# Fitting a minibinder to a DUF6431 protein

The surface our binder covers runs from a helix rich in aromatic side chains, across neighbouring loops, to strands bearing several basic residues. It belongs to a DUF6431 domain-containing protein from Heyndrickxia.

Here is the target: MFLVRGAEKVPSPCCGKHMKVIGTRDRKAIDRSGKKHIYNIRRLQCEQCGKIHHELPEFLVPYKRYKSECIETVLTNRSNHDIPADESTLYRWIDWFYFYVEYWIHCLVSIKHQTKQDGDDLKVLPETSGTALQRLGRLVGNASGWLARVVRPVVNFYLWVHTRSAFLSGGG

And here is our starting minibinder, 75 residues long: QQEMSEEERERLFREAMRMPPKSLRRKASKDPEALKLVIASLSPEQFMEVMKKAGAVSDEEAEEILEEAEEAQEQ

The predicted pose of the binder on its target:
Amino acid sequence: MFLVRGAEKVPSPCCGKHMKVIGTRDRKAIDRSGKKHIYNIRRLQCEQCGKIHHELPEFLVPYKRYKSECIETVLTNRSNHDIPADESTLYRWIDWFYFYVEYWIHCLVSIKHQTKQDGDDLKVLPETSGTALQRLGRLVGNASGWLARVVRPVVNFYLWVHTRSAFLSGGG
Amino acid sequence: QQEMSEEERERLFREAMRMPPKSLRRKASKDPEALKLVIASLSPEQFMEVMKKAGAVSDEEAEEILEEAEEAQEQ
């Protein structure tokens, strides 16, 4: 069992104040070798609205059992990878990615504009040309770890689908 | 965000569920503003049905997502 605790102070989407740690829970993840890990993650509560949030390591994707690098590998090497997930799971990752990718690009452009609005030029408005992967690469870089770099800002600006209850922490 | 009437929410849900899975995925990928509206408007249960239809989640994953969402709201 690996224990992961963030030192990061996490602002509430409700009020912006740092949330109170109220406990922990176990969160399972599978790495690229197929080994299963259990991470102890913090449960955080907004003192104003009472909502509870779960703090995840930055290498996880909310609601996915596999580390983000596993999913990323499949997305970039569909027919030549050693990821030990069922074929149906691999197809679901691909369908999931392409179902959301334009929404995530939209979110990332908005986030970059919002966080660099003071004095930044509009180079953060992405070109519409190219595949979704190419367009994401222009936004977050092509290097290994690109999926985590997509997921974390979208989650942490509380734009992740059907959850306002996750925050991804790490060396960001 | 704007509240949508129950009737409008149900119409949006029915429209999404009428589409073939490939068409649903294509619409989501081509119109992020429409997807944003669907995400903001449908109940968690309704949206999980749309995602299952699109092939984006399994039944097991949908159950886990809904359980976690309920847990995060309940104290």
């Amino acid at each position: 069992m690996f224990l992961v605790r963030g030192a990061e102070k996490v602002p509430s989407p409700c009020c912006g104040k740092h949330m109170k740690v109220i406990g922990t829970r176990d969160r399972k993840a599978i790495d690229r070798s197929g080994k299963k890990h259990i991470y102890n993650i913090r449960r955080l509560q907004c003192e104003q609205c009472g909502k509870i949030h779960h703090e995840l390591p930055e290498f996880l994707v909310p609601y996915k059992r596999y580390k983000s690098e596993c999913i990323e590998t499949v997305l970039t090497n569909r027919s030549n990878h050693d990821i030990p997930a069922d074929e149906s799971t691999l197809y679901r990752w691909i369908d999931w990615f392409y179902f959301y990718v334009e929404y995530w690009i939209h979110c990332l452009v908005s986030i970059k504009h919002q966080t660099k609005q003071d004095g930044d030029d509009l180079k953060v408005l992405p070109e519409t040309s190219g595949t979704a992967l190419q367009r994401l690469g222009r936004l977050v870089g092509n290097a290994s770890g690109w999926l985590a770099r997509v997921v974390r800002p979208v989650v942490n600006f509380y734009l992740w689908v059907h959850t306002r209850s996750a925050f991804l922490s790490g060396g960001g | 965000q704007q509240e949508m009437s129950e009737e409008e929410r149900e119409r949006l849900f029915r429209e999404a569920m009428r589409m073939p899975p490939k068409s649903l995925r294509r619409k989501a990928s081509k119109d992020p503003e429409a997807l944003k509206l669907v995400i903001a408007s449908l109940s968690p249960e309704q949206f999980m049905e749309v995602m299952k239809k699109a092939g984006a989640v399994s039944d097991e994953e949908a159950e886990e997502i809904l359980e976690e969402a309920e847990e995060a709201q309940e104290q």

None of these binders has been made or tested; structures and outcomes alike are computed. Each mutant is built on the best design so far, the incumbent, and replaces it only by ranking higher.

## Leu35 to Ala, Ile39 to Ala

With Leu35 to Ala and Ile39 to Ala, predicted engagement with the target fades. In the binder's third helix, Leu35 rests on target Phe99 and Tyr100, and Ile39 on target Tyr103 and Val161. The mutant cannot be placed reliably, but alanine is presumably too short to cover this hydrophobic patch.

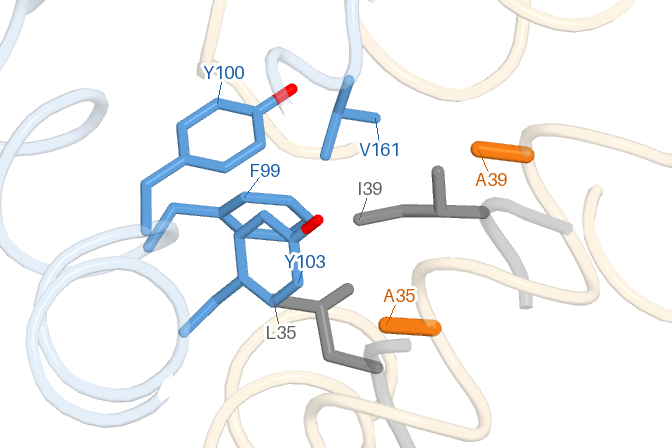
Leu35 to Ala and Ile39 to Ala, old side chains gray and new orange, with target Phe99, Tyr100, Tyr103 and Val161 blue. Dashes in these pictures mark polar contacts in a single prediction; the description keeps to bonds found in a majority of the models.

## Glu33 to Arg, Phe47 to Met

The binder bearing Glu33 to Arg and Phe47 to Met is predicted to stick worse than the incumbent. Glu33 hydrogen-bonds to target His106, while Phe47, in helix four, meets target Tyr100, Val161 and His162. The new pose is uncertain; either reversing the charge or losing the ring could hurt.

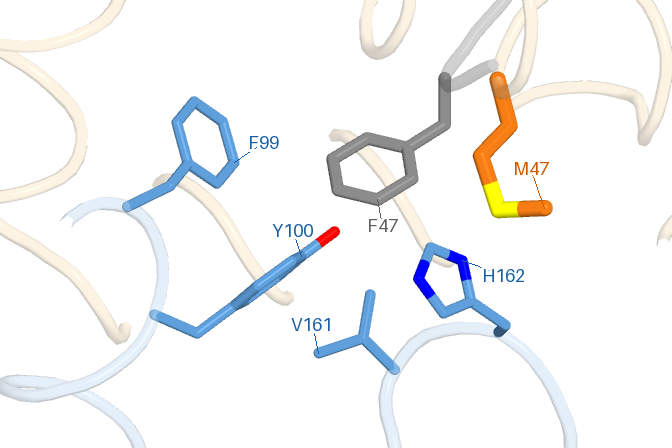
Phe47 to Met, with target Phe99, Tyr100, Val161 and His162.

## Ala54 to Lys, Ser58 to Gln

Ala54 to Lys with Ser58 to Gln seems to diminish modelled affinity. Ala54, in helix four, touches target Phe99, and Ser58, in the following loop, touches target Arg92. Longer side chains may crowd these spots, though we have no dependable structure to check.

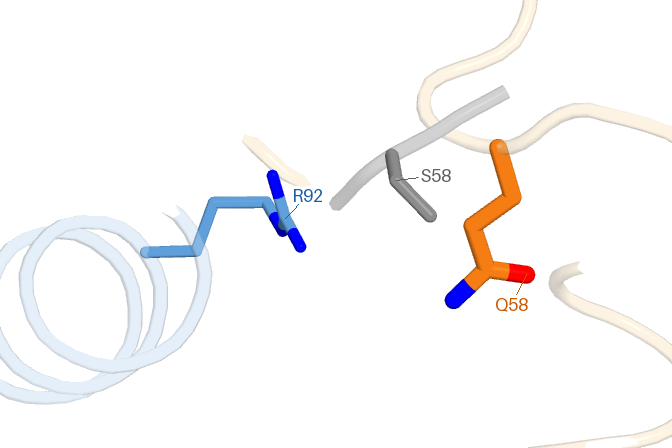
Ser58 to Gln, overlaid on the earlier pose, with target Arg92.

## Ser29 to Asn, Leu35 to Val

As for Ser29 to Asn with Leu35 to Val, predicted binding suffers. Ser29, in helix two, only grazes target Tyr98, Phe99 and Glu102. The mutant's contacts are unresolved, but valine, like alanine, may fall short of the aromatic rings that Leu35 reaches.

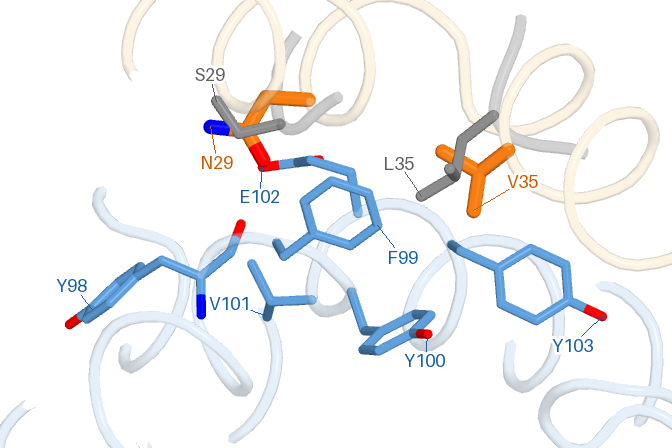
Ser29 to Asn and Leu35 to Val, with target Tyr98 through Tyr103.

## Ala40 to Met, Glu74 to Gln

With Ala40 to Met and Glu74 to Gln, predicted engagement intensifies. Ala40, in helix three, has no consistent partner, whereas methionine brushes target His162 and Arg164. In the binder's tail, Glu74 skims target Ile52, and glutamine skims Gly50 too. Such faint contacts hardly explain the gain, but both mutations carry forward.

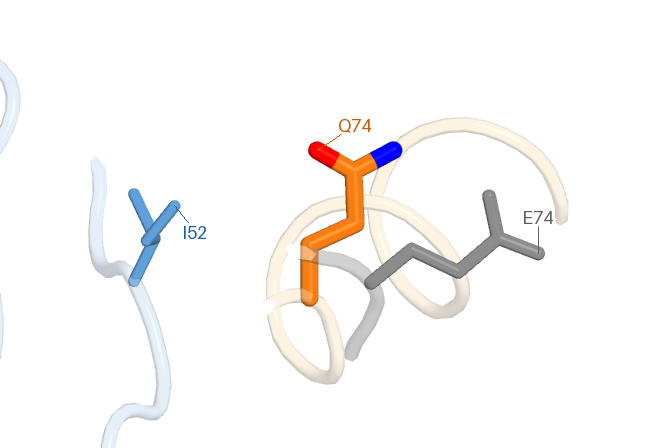
Glu74 to Gln, with target Ile52.

## Pro20 to Ser, Ala69 to Leu

The binder bearing Pro20 to Ser and Ala69 to Leu is expected to stick better than the incumbent. Loop position 20 makes no lasting contact either way. In helix five, Ala69 touches target Thr163, while leucine meets target His162; binder Phe47 also picks up target Val161. Fuller nonpolar packing plausibly helps, and we keep both mutations.

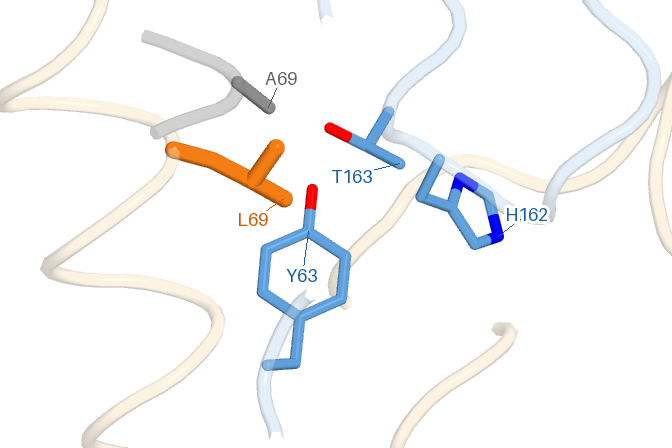
Ala69 to Leu, with target Tyr63, His162 and Thr163.

## Gly55 to Ser, Gln73 to Glu

Gly55 to Ser with Gln73 to Glu appears to diminish computed affinity sharply. Gly55 lightly touches target Arg92 and Asp95, and Gln73, in helix five, grazes target Lys51. These contacts explain little, and no trustworthy pose emerges. Perhaps the binder's loop needs glycine's backbone freedom.

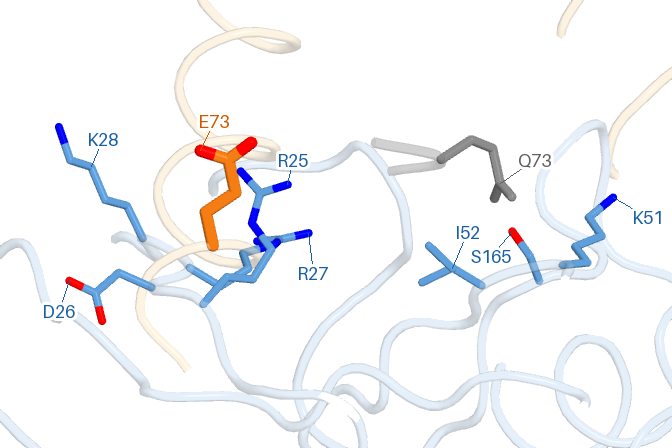
Gln73 to Glu, overlaid on the earlier pose, with target residues including Lys51 and Ile52.

## Met40 to Arg, Phe47 to Ile

For Met40 to Arg with Phe47 to Ile, predicted binding suffers badly. Neither residue at position 40 holds a steady contact here. Phe47 spans target Phe99, Tyr100, Val161 and His162, while isoleucine keeps only His162. Binder Leu35 gains target Tyr103, but binder Pro44 and Leu69 lose His162. The broad ring probably bridges the target's helix and loop better.

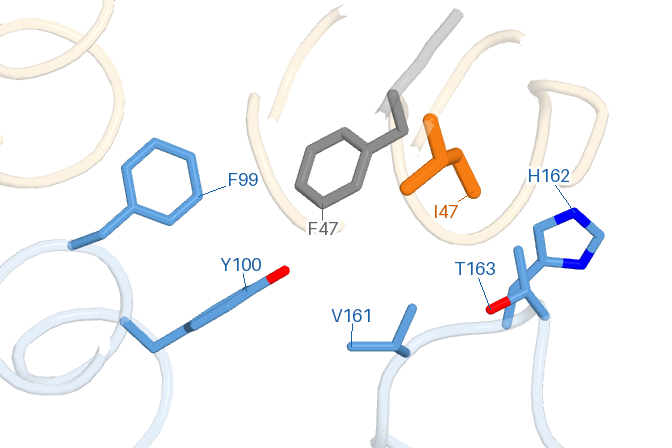
Phe47 to Ile, with target Phe99, Tyr100, Val161 and His162.

## Glu61 to Arg, Glu64 to Asp

With Glu61 to Arg and Glu64 to Asp, modelled engagement fades steeply. In the incumbent, these helix-five glutamates form salt bridges with target Arg92 and Arg65, respectively. Lacking a reliable new pose, we can only infer that arginine is repelled and the shorter aspartate struggles to reach.

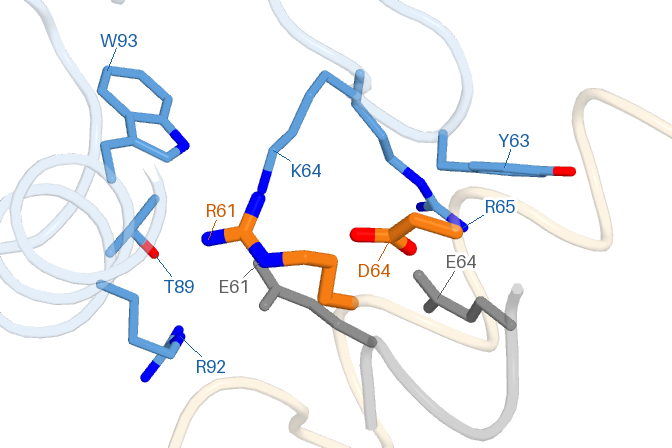
Glu61 to Arg and Glu64 to Asp, overlaid on the earlier pose, with target Lys64, Arg65 and Arg92.

## Ala28 to Tyr, Glu71 to Tyr

The binder bearing Ala28 to Tyr and Glu71 to Tyr is predicted to stick far better than the incumbent. In helix two, Tyr28 lies against target Phe99, as alanine does. In helix five, Tyr71 trades a salt bridge with target Arg25 for packing against it. Rings offer broad faces to both aromatic and guanidinium groups, so either mutation may contribute.

Elsewhere, the binder's own Arg25 and Ser29 gain target Phe99, and its Pro32 gains target Tyr103. Its Leu35 leaves Phe99, and its Phe47 and Met51 leave target Tyr100. Both tyrosines carry forward.

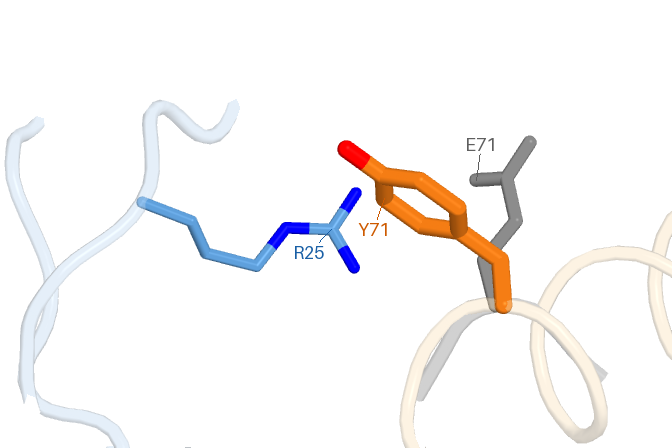
Glu71 to Tyr, with target Arg25.

## Pro32 to His, Pro44 to Tyr

Pro32 to His with Pro44 to Tyr seems to cut predicted affinity severely. His32 keeps target Tyr103 and hydrogen-bonds to target His106, but loses Glu102 nearby. Tyr44 reaches target His162, where proline has no steady partner. Binder Glu64 and Glu68 gain target Arg65 and Arg27, while binder Glu33 loses packing against His106 and binder Gln73 releases target Ile52. The prolines may help shape the starts of helices three and four.

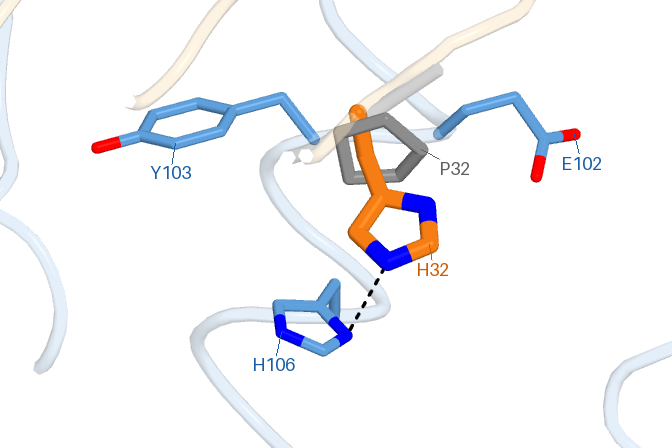
Pro32 to His, with target Glu102, Tyr103 and His106.

## Ile65 to Phe, Gln73 to Glu

Turning to Ile65 to Phe with Gln73 to Glu, computed binding suffers. In helix five, Phe65 retains target Tyr63 and adds His162; binder Leu35 and Glu68 also gain target Phe99 and Arg27. But Glu73 merely brushes target Arg164, giving up glutamine's packing and hydrogen bond to target Ile52, and binder Ala72 loses its backbone bond to target Arg43. Those strand losses probably outweigh the additions.

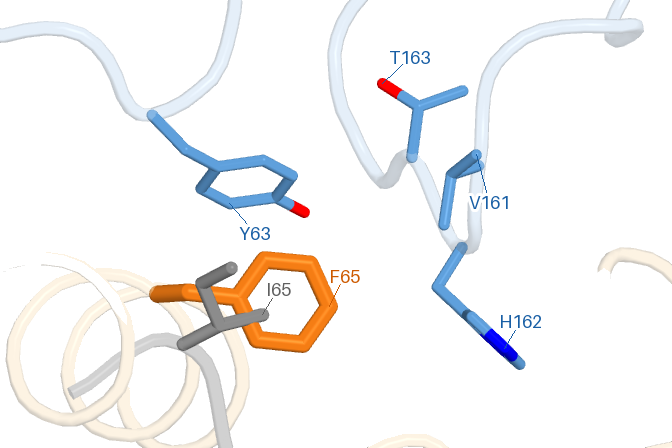
Ile65 to Phe, with target Tyr63 and His162.

## Ser29 to Tyr, Met40 to Ala

With Ser29 to Tyr and Met40 to Ala, expected engagement drops sharply. Position 29 moves from target Phe99 to Tyr98, Val101 and Glu102. In this incumbent Met40 leans on target Leu159 and Arg164; alanine scarcely reaches the latter. Packing around Phe99 reshuffles, and binder Glu33 and Ala72 lose contacts with target His106 and Arg43. Added bulk, lost reach or both could be responsible.

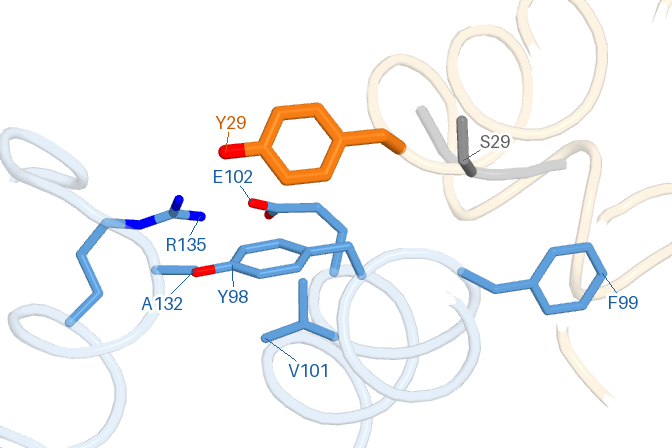
Ser29 to Tyr, with target Tyr98, Phe99, Val101 and Glu102.

## Glu68 to His, Gln74 to Val

The binder bearing Glu68 to His and Gln74 to Val is modelled as sticking worse than the incumbent. Glu68, in helix five, pairs with target Arg25 and rests on target Tyr63; histidine only skims that tyrosine. Val74 loses a backbone hydrogen bond to target Arg43. The binder shifts, and its Ala72 and Gln73 release target Arg43 and Ile52, suggesting that these contacts support one another.

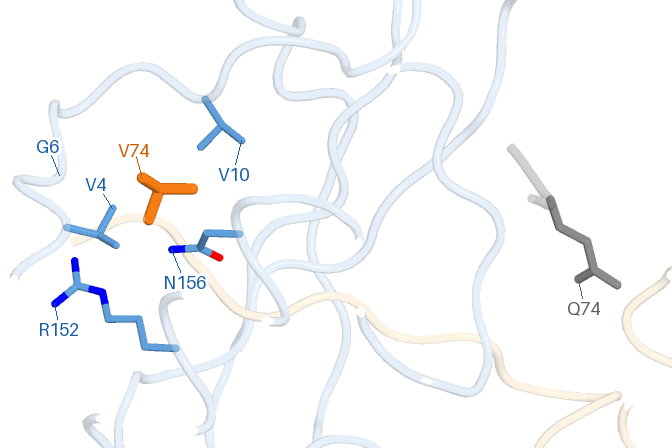
Gln74 to Val, the old binder overlaid on the new pose, with target Val4, Val10, Arg152 and Asn156.

## Ser29 to Leu, Met40 to Ala

Ser29 to Leu with Met40 to Ala appears to diminish predicted affinity greatly. No convincing pose is available, but leucine may crowd target Phe99, and alanine probably misses target Leu159. Both mutants that shorten Met40 also enlarge Ser29, so we cannot separate the effects.

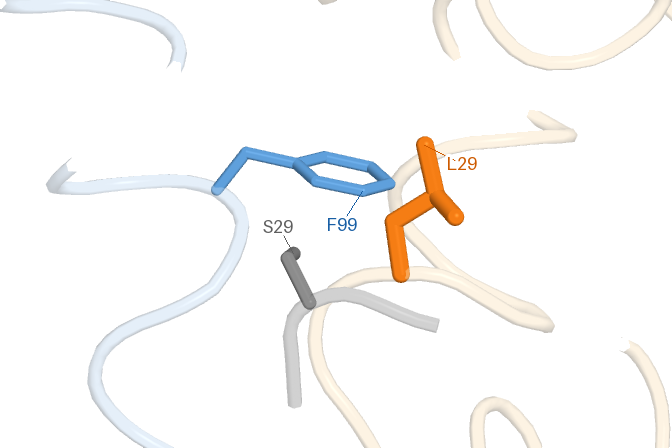
Ser29 to Leu, with target Phe99.

## Ile39 to Val, Ile65 to Met

As for Ile39 to Val with Ile65 to Met, modelled binding suffers heavily. Val39 keeps target Val161 but loses Tyr103, while Met65 keeps target Tyr63 and adds His162. Binder Tyr71 gains a backbone bond to target Arg43, but binder Ala72 and Gln73 lose their hydrogen bonds, and Met40 leaves target Leu159. As with alanine, a shorter residue 39 may underfill its patch.

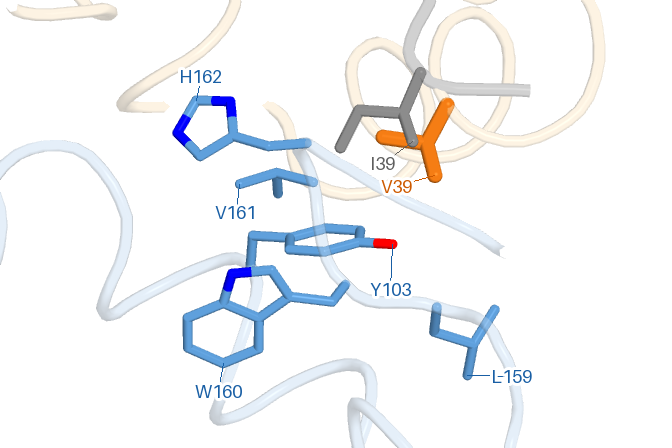
Ile39 to Val, with target Tyr103, Leu159 and Val161.

## What this target wants

The best design, predicted to bind far better than the start, combines Pro20 to Ser, Ala28 to Tyr, Ala40 to Met, Ala69 to Leu, Glu71 to Tyr and Glu74 to Gln.

Here is its sequence: QQEMSEEERERLFREAMRMSPKSLRRKYSKDPEALKLVIMSLSPEQFMEVMKKAGAVSDEEAEEILEELEYAQQQ

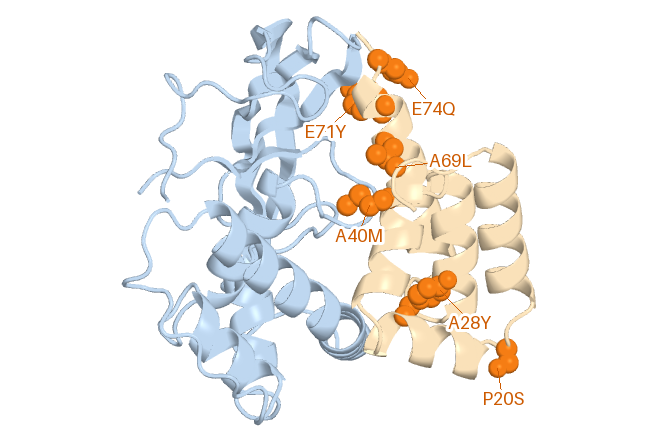
The final complex, target pale blue and binder pale orange, with side chains that differ from the start as orange spheres.

Because mutations come in pairs, each preference is an inference. Against the target's aromatic helix and adjoining loop, the predictions favor substantial hydrophobic side chains: binder Tyr28, Leu35, Ile39, Met40 and Phe47. They favor binder Ile65 and Leu69 around target Tyr63, and Tyr71 against target Arg25. They also favor glutamates at binder positions 61, 64 and 68 near basic residues, and an end segment that hydrogen-bonds to target Arg43 and, through Gln73, to the backbone of target Ile52.

The predictions argue against trimming those hydrophobic side chains or replacing those glutamates, and against enlarging the binder's Ser29, Ala54, Gly55 or Ser58, or exchanging its Pro32 and Pro44. A new contact appears to be a poor bargain when the binder loosens its hold on the target's strands.